Q: The target is a helix-turn-helix conjugative transposon-like domain-containing protein from Paenibacillus.

Target sequence: MEKEDVKLSIDEIEFMNLVQRSRKGDQAAFMAILDMFEEEMEQMAKYIRMPKEDVMQSLRLGLLELIINHTTDNNPKNE

Starting binder: QNPSSKYLSAKTYRILAALFKKVRDRLIEEAAARGIDLTGADFRKADRELLKKIRRLELEAQEREAAAQQ

Structure prediction before any mutation:
């Protein structure tokens, strides 16, 4: 099931809505973005024998930083 | 052309690539902090899969930009 790309098949409008809501602190939208990476992180954690939850916790912090810094907004004038 | 749910814009592909690059950075940091052998076959395979996904996303963005320019 690993390349069904369900997470990558998300409609662009829906994805950008999740990003915008996450920047405003909507925790549910942020969790939906994290779900896109959950299966990938599970595979990665298995390869290097780390608990997926530890990887996801670190990812959560990094993704929040990225989203807040607006680089997920495609650089629209550095807003 | 087309596609809607399967086809994303270049900017969305670049945002996804940036997100996976952050994932890779954090994975490396966590593995190092846990003393996992970063040169070992297991880690290299995981890293290679992640780089492959990042590269694919960047190539998709690049193709969309080139098509829009024509």
């Amino acid at each position: 099931m690993e390349k069904e790309d369900v997470k990558l098949s998300i409609d662009e409008i829906e994805f950008m809505n999740l990003v915008q809501r996450s920047r405003k602190g909507d925790q549910a939208a942020f969790m939906a973005i994290l779900d896109m990476f959950e299966e990938e992180m599970e595979q990665m954690a298995k390869y290097i024998r780390m608990p997926k939850e530890d990887v996801m916790q670190s990812l959560r912090l990094g993704l929040l930083e990225l989203i807040i810094n607006h680089t997920t907004d495609n650089n629209p004038k550095n807003e | 052309q087309n596609p809607s749910s399967k086809y994303l814009s270049a900017k969305t592909y670049r945002i996804l690539a940036a997100l996976f690059k952050k994932v890779r950075d954090r994975l490396i940091e966590e593995a190092a902090a846990r003393g996992i052998d970063l040169t070992g076959a297991d880690f290299r395979k995981a890293d290679r899969e992640l780089l492959k996904k990042i590269r694919r996303l960047e190539l998709e963005a690049q193709e969309r930009e080139a098509a829009a320019q024509q």

A: However plausible they seem, the structures and binding effects described here are predictions, not measurements.

Q: The first trial gives the binder lysine in place of both Ile15 and Ala18. Ile15 rests against target Phe15, Met16 and Thr72, while Ala18 grazes target Leu66. What happens?

A: The variant underperforms the starting design, our reference, in silico. Its placement is uncertain, but charged side chains may suit this largely nonpolar patch poorly.

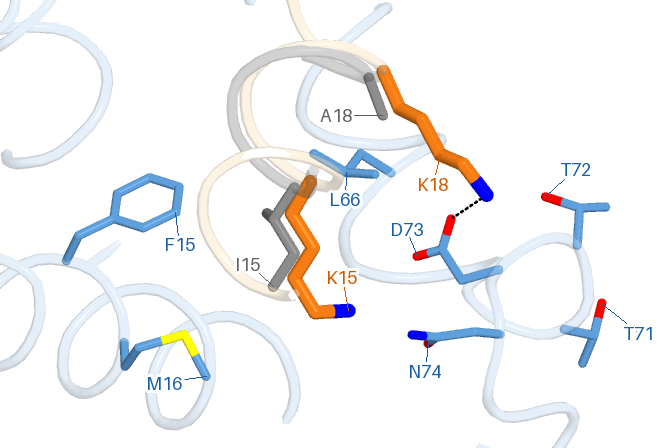
Lysine in place of Ile15 and Ala18, with old side chains gray, new ones orange and target residues, including Phe15, Met16 and Leu66, blue. Dashes in these pictures mark polar contacts in a single prediction; the discussion ignores those that don't recur across predictions.

Q: What about lysine in place of both Ala18 and Leu19? In the binder's first helix, Ala18 borders target Leu66, and Leu19 meets target Phe37, Leu63 and Leu66.

A: This also underperforms, without a dependable pose. Burying lysine among those hydrophobic residues is probably costly.

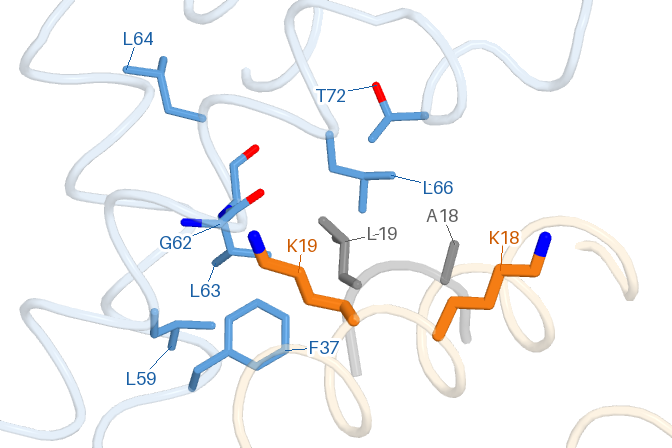
Lysine in place of Ala18 and Leu19, overlaid on the earlier pose near target Phe37, Leu63 and Leu66.

Q: Suppose lysine goes in place of both Ile15 and Leu19, at those same patches, with leucine in place of Ala31, which brushes target Met50?

A: The combination underperforms in silico. No reliable arrangement emerges, though losing two hydrophobic side chains is a plausible cause.

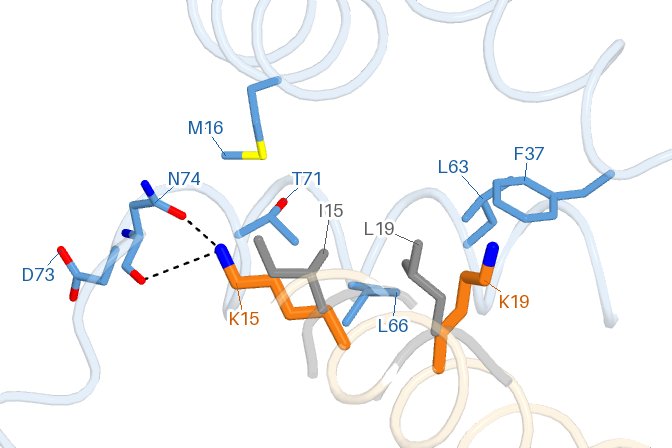
Lysine in place of Ile15 and Leu19, near target Met16, Phe37 and Leu63.

Q: Next come histidine in place of Lys11, tyrosine in place of Phe20 and methionine in place of loop residue Ile36. On the target, Lys11 contacts Asn74, Phe20 contacts Phe37 and Glu40, and Ile36 contacts Met50.

A: That trial underperforms the reference. With the pose unresolved, contacts cannot single out a cause.

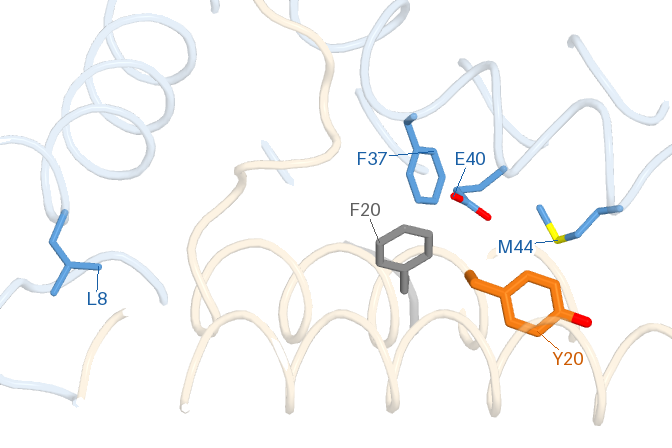
Tyrosine in place of Phe20, near target Phe37, Glu40 and Met44.

Q: How does tyrosine fare in place of both Lys11, beside target Asn74, and Lys22, against target Gly62 and Leu66?

A: It performs about level in silico, so the reference stays. In a shifted pose, Tyr11 hydrogen-bonds to the backbone of target His70, and Tyr22 adds target Leu59 and Leu63. Losses elsewhere, including binder Asp42's salt bridge to target Arg49, may offset this.

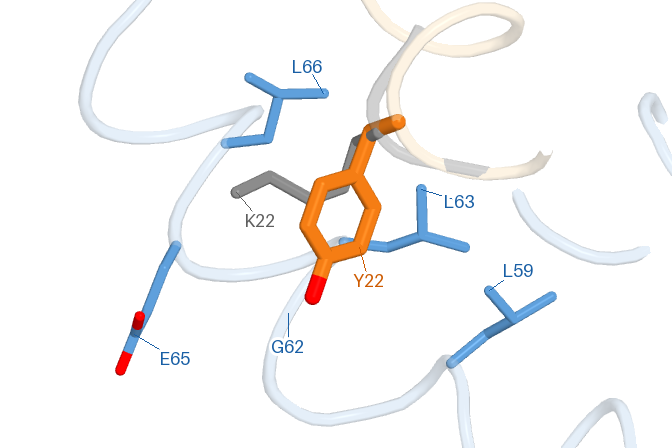
Tyrosine in place of Lys22, near target Leu59, Gly62, Leu63 and Leu66.

Q: And lysine in place of Leu16, which touches target Phe15, with methionine in place of Val23, which touches target Leu59?

A: This pair outperforms in silico and becomes the reference. The pose shifts, Lys16 keeps target Phe15, and Met23 reaches target Glu40 and Met41 as well as Leu59. The longer, flexible methionine may fill the space between target helices better, although neither mutation is tested alone.

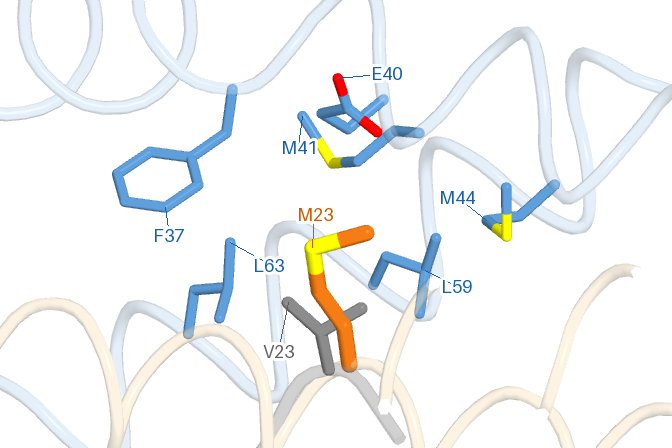
Methionine in place of Val23, near target Glu40, Met41 and Leu59.

Q: What comes of tyrosine in place of Thr12 and histidine in place of Tyr13? Thr12 lies against target Glu12, Phe15 and Met16, while Tyr13 only skims that glutamate.

A: The variant roughly matches the reference and is not kept. Both positions retain their partners, suggesting that the extra bulk at binder position 12 finds nothing new to grip.

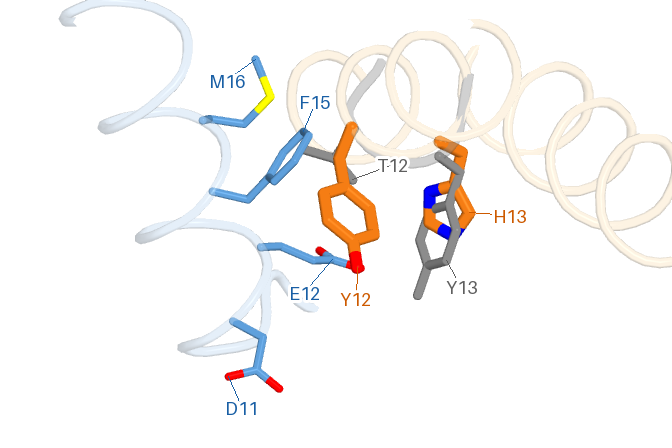
Tyrosine in place of Thr12 and histidine in place of Tyr13, near target Glu12, Phe15 and Met16.

Q: Consider asparagine in place of Phe20, threonine in place of Lys22 and tyrosine in place of Lys53. Phe20 meets target Phe37 and Glu40, Lys22 meets target Gly62 and Leu63, and Lys53, on the binder's second helix, salt-bridges that glutamate.

A: In silico, this underperforms by a wide margin and yields no trustworthy pose. Removing both an aromatic contact and a charge pair around target Glu40 could explain it.

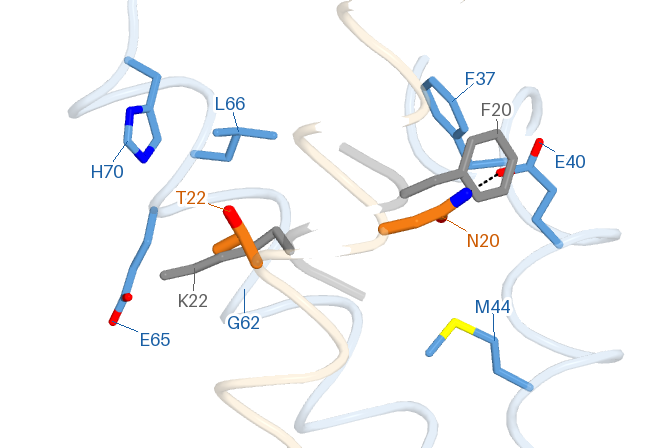
Asparagine in place of Phe20 and threonine in place of Lys22, near target Phe37, Glu40 and Gly62.

Q: What about lysine in place of Ile15, now against target Phe15 and Met16, with serine in place of Lys45, which just reaches target Tyr47?

A: It underperforms heavily, and its placement is unclear. Every variant with Lys15 has lost ground, which suggests a need for hydrophobicity there, though other mutations always accompany it.

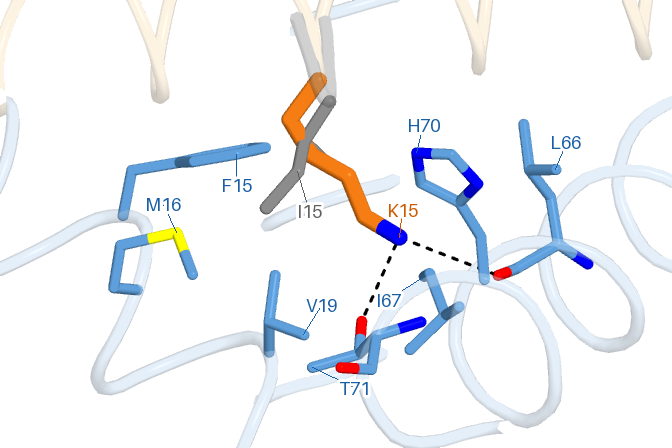
Lysine in place of Ile15, near target Phe15, Met16 and Val19.

Q: Another trial puts histidine in place of Tyr13 and leucine in place of Lys45. The originals lightly touch target Glu12 and Tyr47, respectively.

A: Performance in silico is essentially unchanged, and the reference stands. His13 still grazes target Glu12 and Leu45 has no lasting partner, so both positions seem peripheral here.

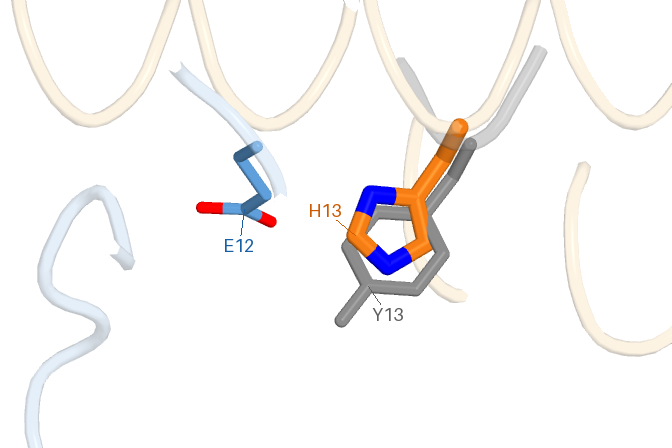
Histidine in place of Tyr13, near target Glu12.

Q: And methionine in place of Ala18, at the edge of target Leu66, with serine in place of Arg26, which hydrogen-bonds to target Ser58 and touches Leu59?

A: They come out about even with the reference and are dropped. Met18 settles against target Leu66 and His70, and Ser26 keeps target Leu59, but binder positions 26 and 30 lose their hydrogen bonds to target Ser58. Gain and loss may cancel.

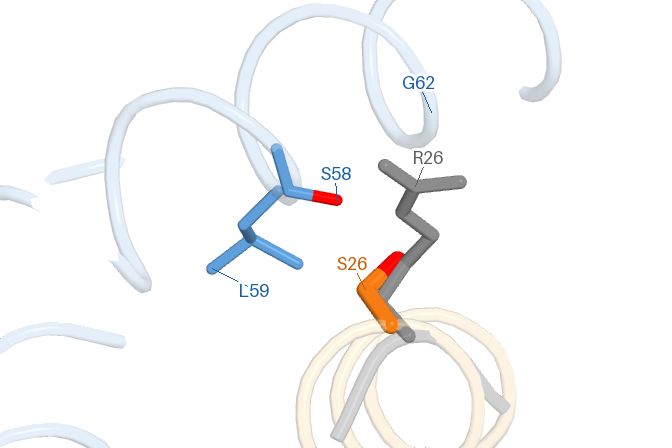
Serine in place of Arg26, near target Ser58, Leu59 and Gly62.

Q: What follows from phenylalanine in place of Leu27 and tyrosine in place of Glu30? Leu27 contacts target Met44 and Val55; Glu30 contacts target Met50 and hydrogen-bonds to Ser58.

A: The design underperforms in silico. Phe27 adds target Met41, Ala45, Ile48 and Leu59, while Tyr30 lies against target Met50, Asp54 and Val55, without the hydrogen bond. Crowding or the lost polar interaction might outweigh the broader contact.

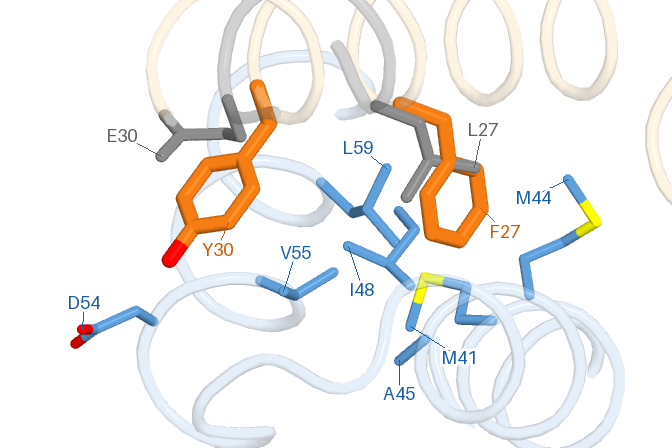
Phenylalanine in place of Leu27 and tyrosine in place of Glu30, near target Met44, Ile48, Asp54 and Val55.

Q: Now take valine in place of Thr12, threonine in place of Lys21 and serine in place of loop residue Thr39. Only Thr12 steadily touches the target, at Glu12, Phe15 and Met16.

A: Together they outperform in silico, making a new reference. Val12 keeps those partners, and the other two still lack steady contacts. Binder Lys6 and Leu38 gain target Val6 and Ile48, respectively. Trading a hydroxyl for a methyl may suit the nonpolar patch, but valine's contribution is not isolated.

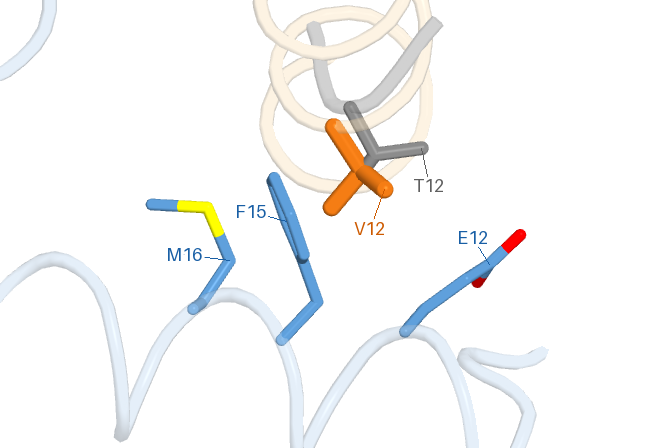
Valine in place of Thr12, near target Glu12, Phe15 and Met16.

Q: What about alanine in place of Leu19 and asparagine in place of Leu57? Leu19 now nestles among target Phe15, Phe37, Leu63, Leu66 and Ile67; binder Leu57 has no persistent target contact.

A: The result is on a par with the reference, which stays. Ala19 retains only target Phe37, while binder Lys22 trades target Leu63 and Leu66 for a salt bridge to Glu65, perhaps compensating.

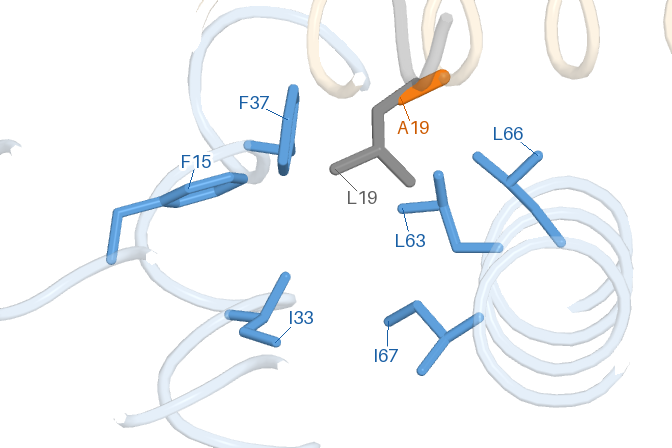
Alanine in place of Leu19, near target Phe15, Phe37 and Leu63.

Q: And alanine in place of Leu19, in that same hydrophobic cluster, with histidine in place of Tyr13, which skims target Glu12?

A: This outperforms by a large margin in silico and becomes the reference. Ala19 again touches only target Phe37, but binder Lys16, Phe20 and Lys22 gain target Phe37, Met41 and Glu65, respectively. A smaller residue may let its neighbours settle closer. Yet each mutation also appears in trials with no gain, so the contacts do not fully explain the jump.

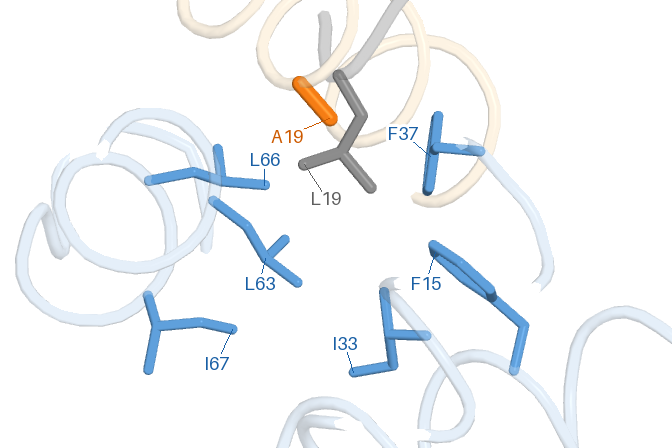
Alanine in place of Leu19, near target Phe37, Leu66 and Ile67.

Q: How about glycine in place of Arg26, glutamine in place of Asp42 and phenylalanine in place of Leu50? On the target, Arg26 meets Ser58 and Leu61, Asp42 meets Tyr47, and Leu50 meets Met41 and Met44.

A: The trial greatly underperforms in silico. Gln42 and Phe50 keep those partners, but Gly26 hardly reaches target Ser58, binder Leu27 loses target Ser58 and Leu59, and binder Ala46 loses target Met44. Glycine may loosen the helix more than the serine tolerated earlier, or phenylalanine may wedge the surfaces apart.

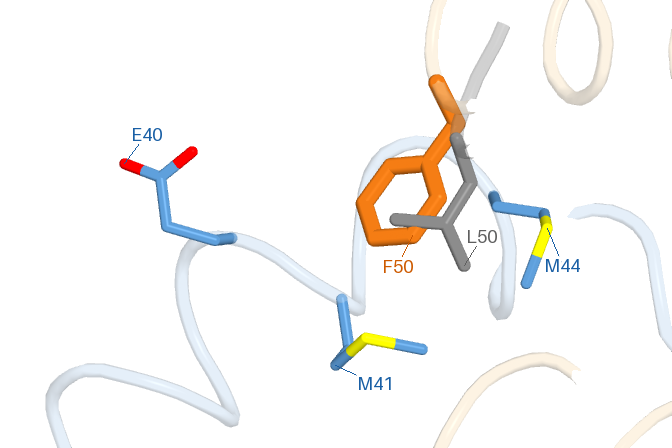
Phenylalanine in place of Leu50, near target Glu40, Met41 and Met44.

Q: What happens with tyrosine in place of His13, which brushes target Glu12, and valine in place of Glu30, which rests on target Met50?

A: It underperforms sharply in silico. Tyr13 grazes target Leu8 and Glu12, and Val30 keeps target Met50, but binder Phe20, Arg24 and Arg26 lose target Met41, Met44 and Ser58, respectively. Valine's low helix propensity could matter, as could losing His13 alongside Ala19.

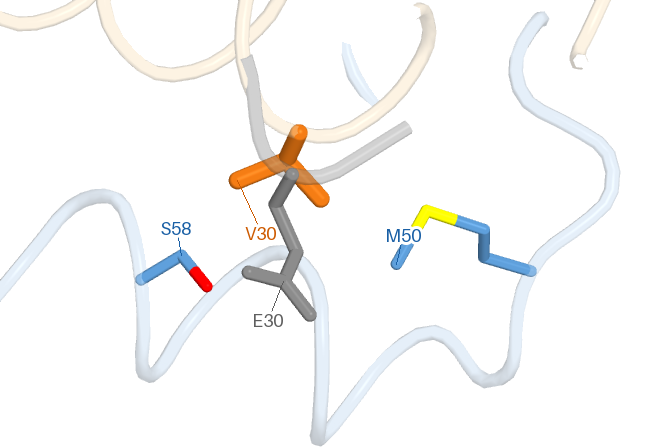
Valine in place of Glu30, near target Met50 and Ser58.

Q: Which design is best overall?

A: The one carrying Val12, His13, Lys16, Ala19, Thr21, Met23 and Ser39. It far outperforms the start in silico, with a confidently predicted interface.

Final binder: QNPSSKYLSAKVHRIKAAAFTKMRDRLIEEAAARGIDLSGADFRKADRELLKKIRRLELEAQEREAAAQQ

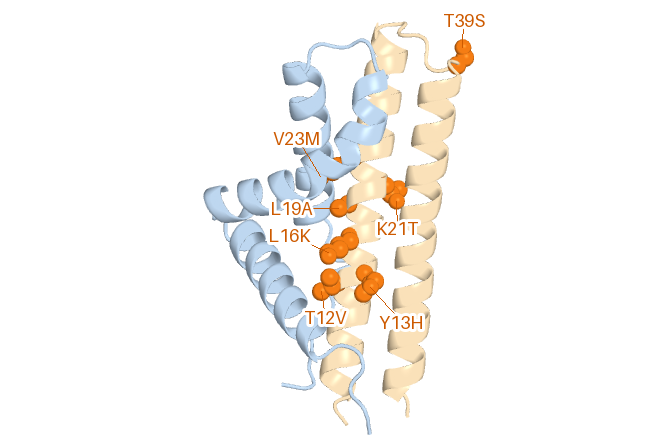
The final complex, with the target pale blue, the binder pale orange and side chains that differ from the start as orange spheres.

Q: What does this target want from a binder?

A: The predictions favor a hydrophobic stripe along the binder's first helix: Val12 and Ile15 against target Phe15 and Met16, aromatic Phe20 and flexible Met23 against target Phe37 and Met41, and Leu27 against target Met44, Val55 and Leu59. Small Ala19 is favored when paired with His13. From the second helix, nonpolar Phe43, Ala46 and Leu50 cover the area around target Met44 and Tyr47. Positively charged binder Lys22, Arg34 and Lys53 pair with target Glu65, Asp54 and Glu40, respectively.

The predictions disfavor lysine at binder positions 15 and 19. More tentatively, since mutations come in groups, they argue against removing Phe20 and Lys53 together, aromatic rings at both 27 and 30, and poor helix formers such as glycine at 26 or valine at 30.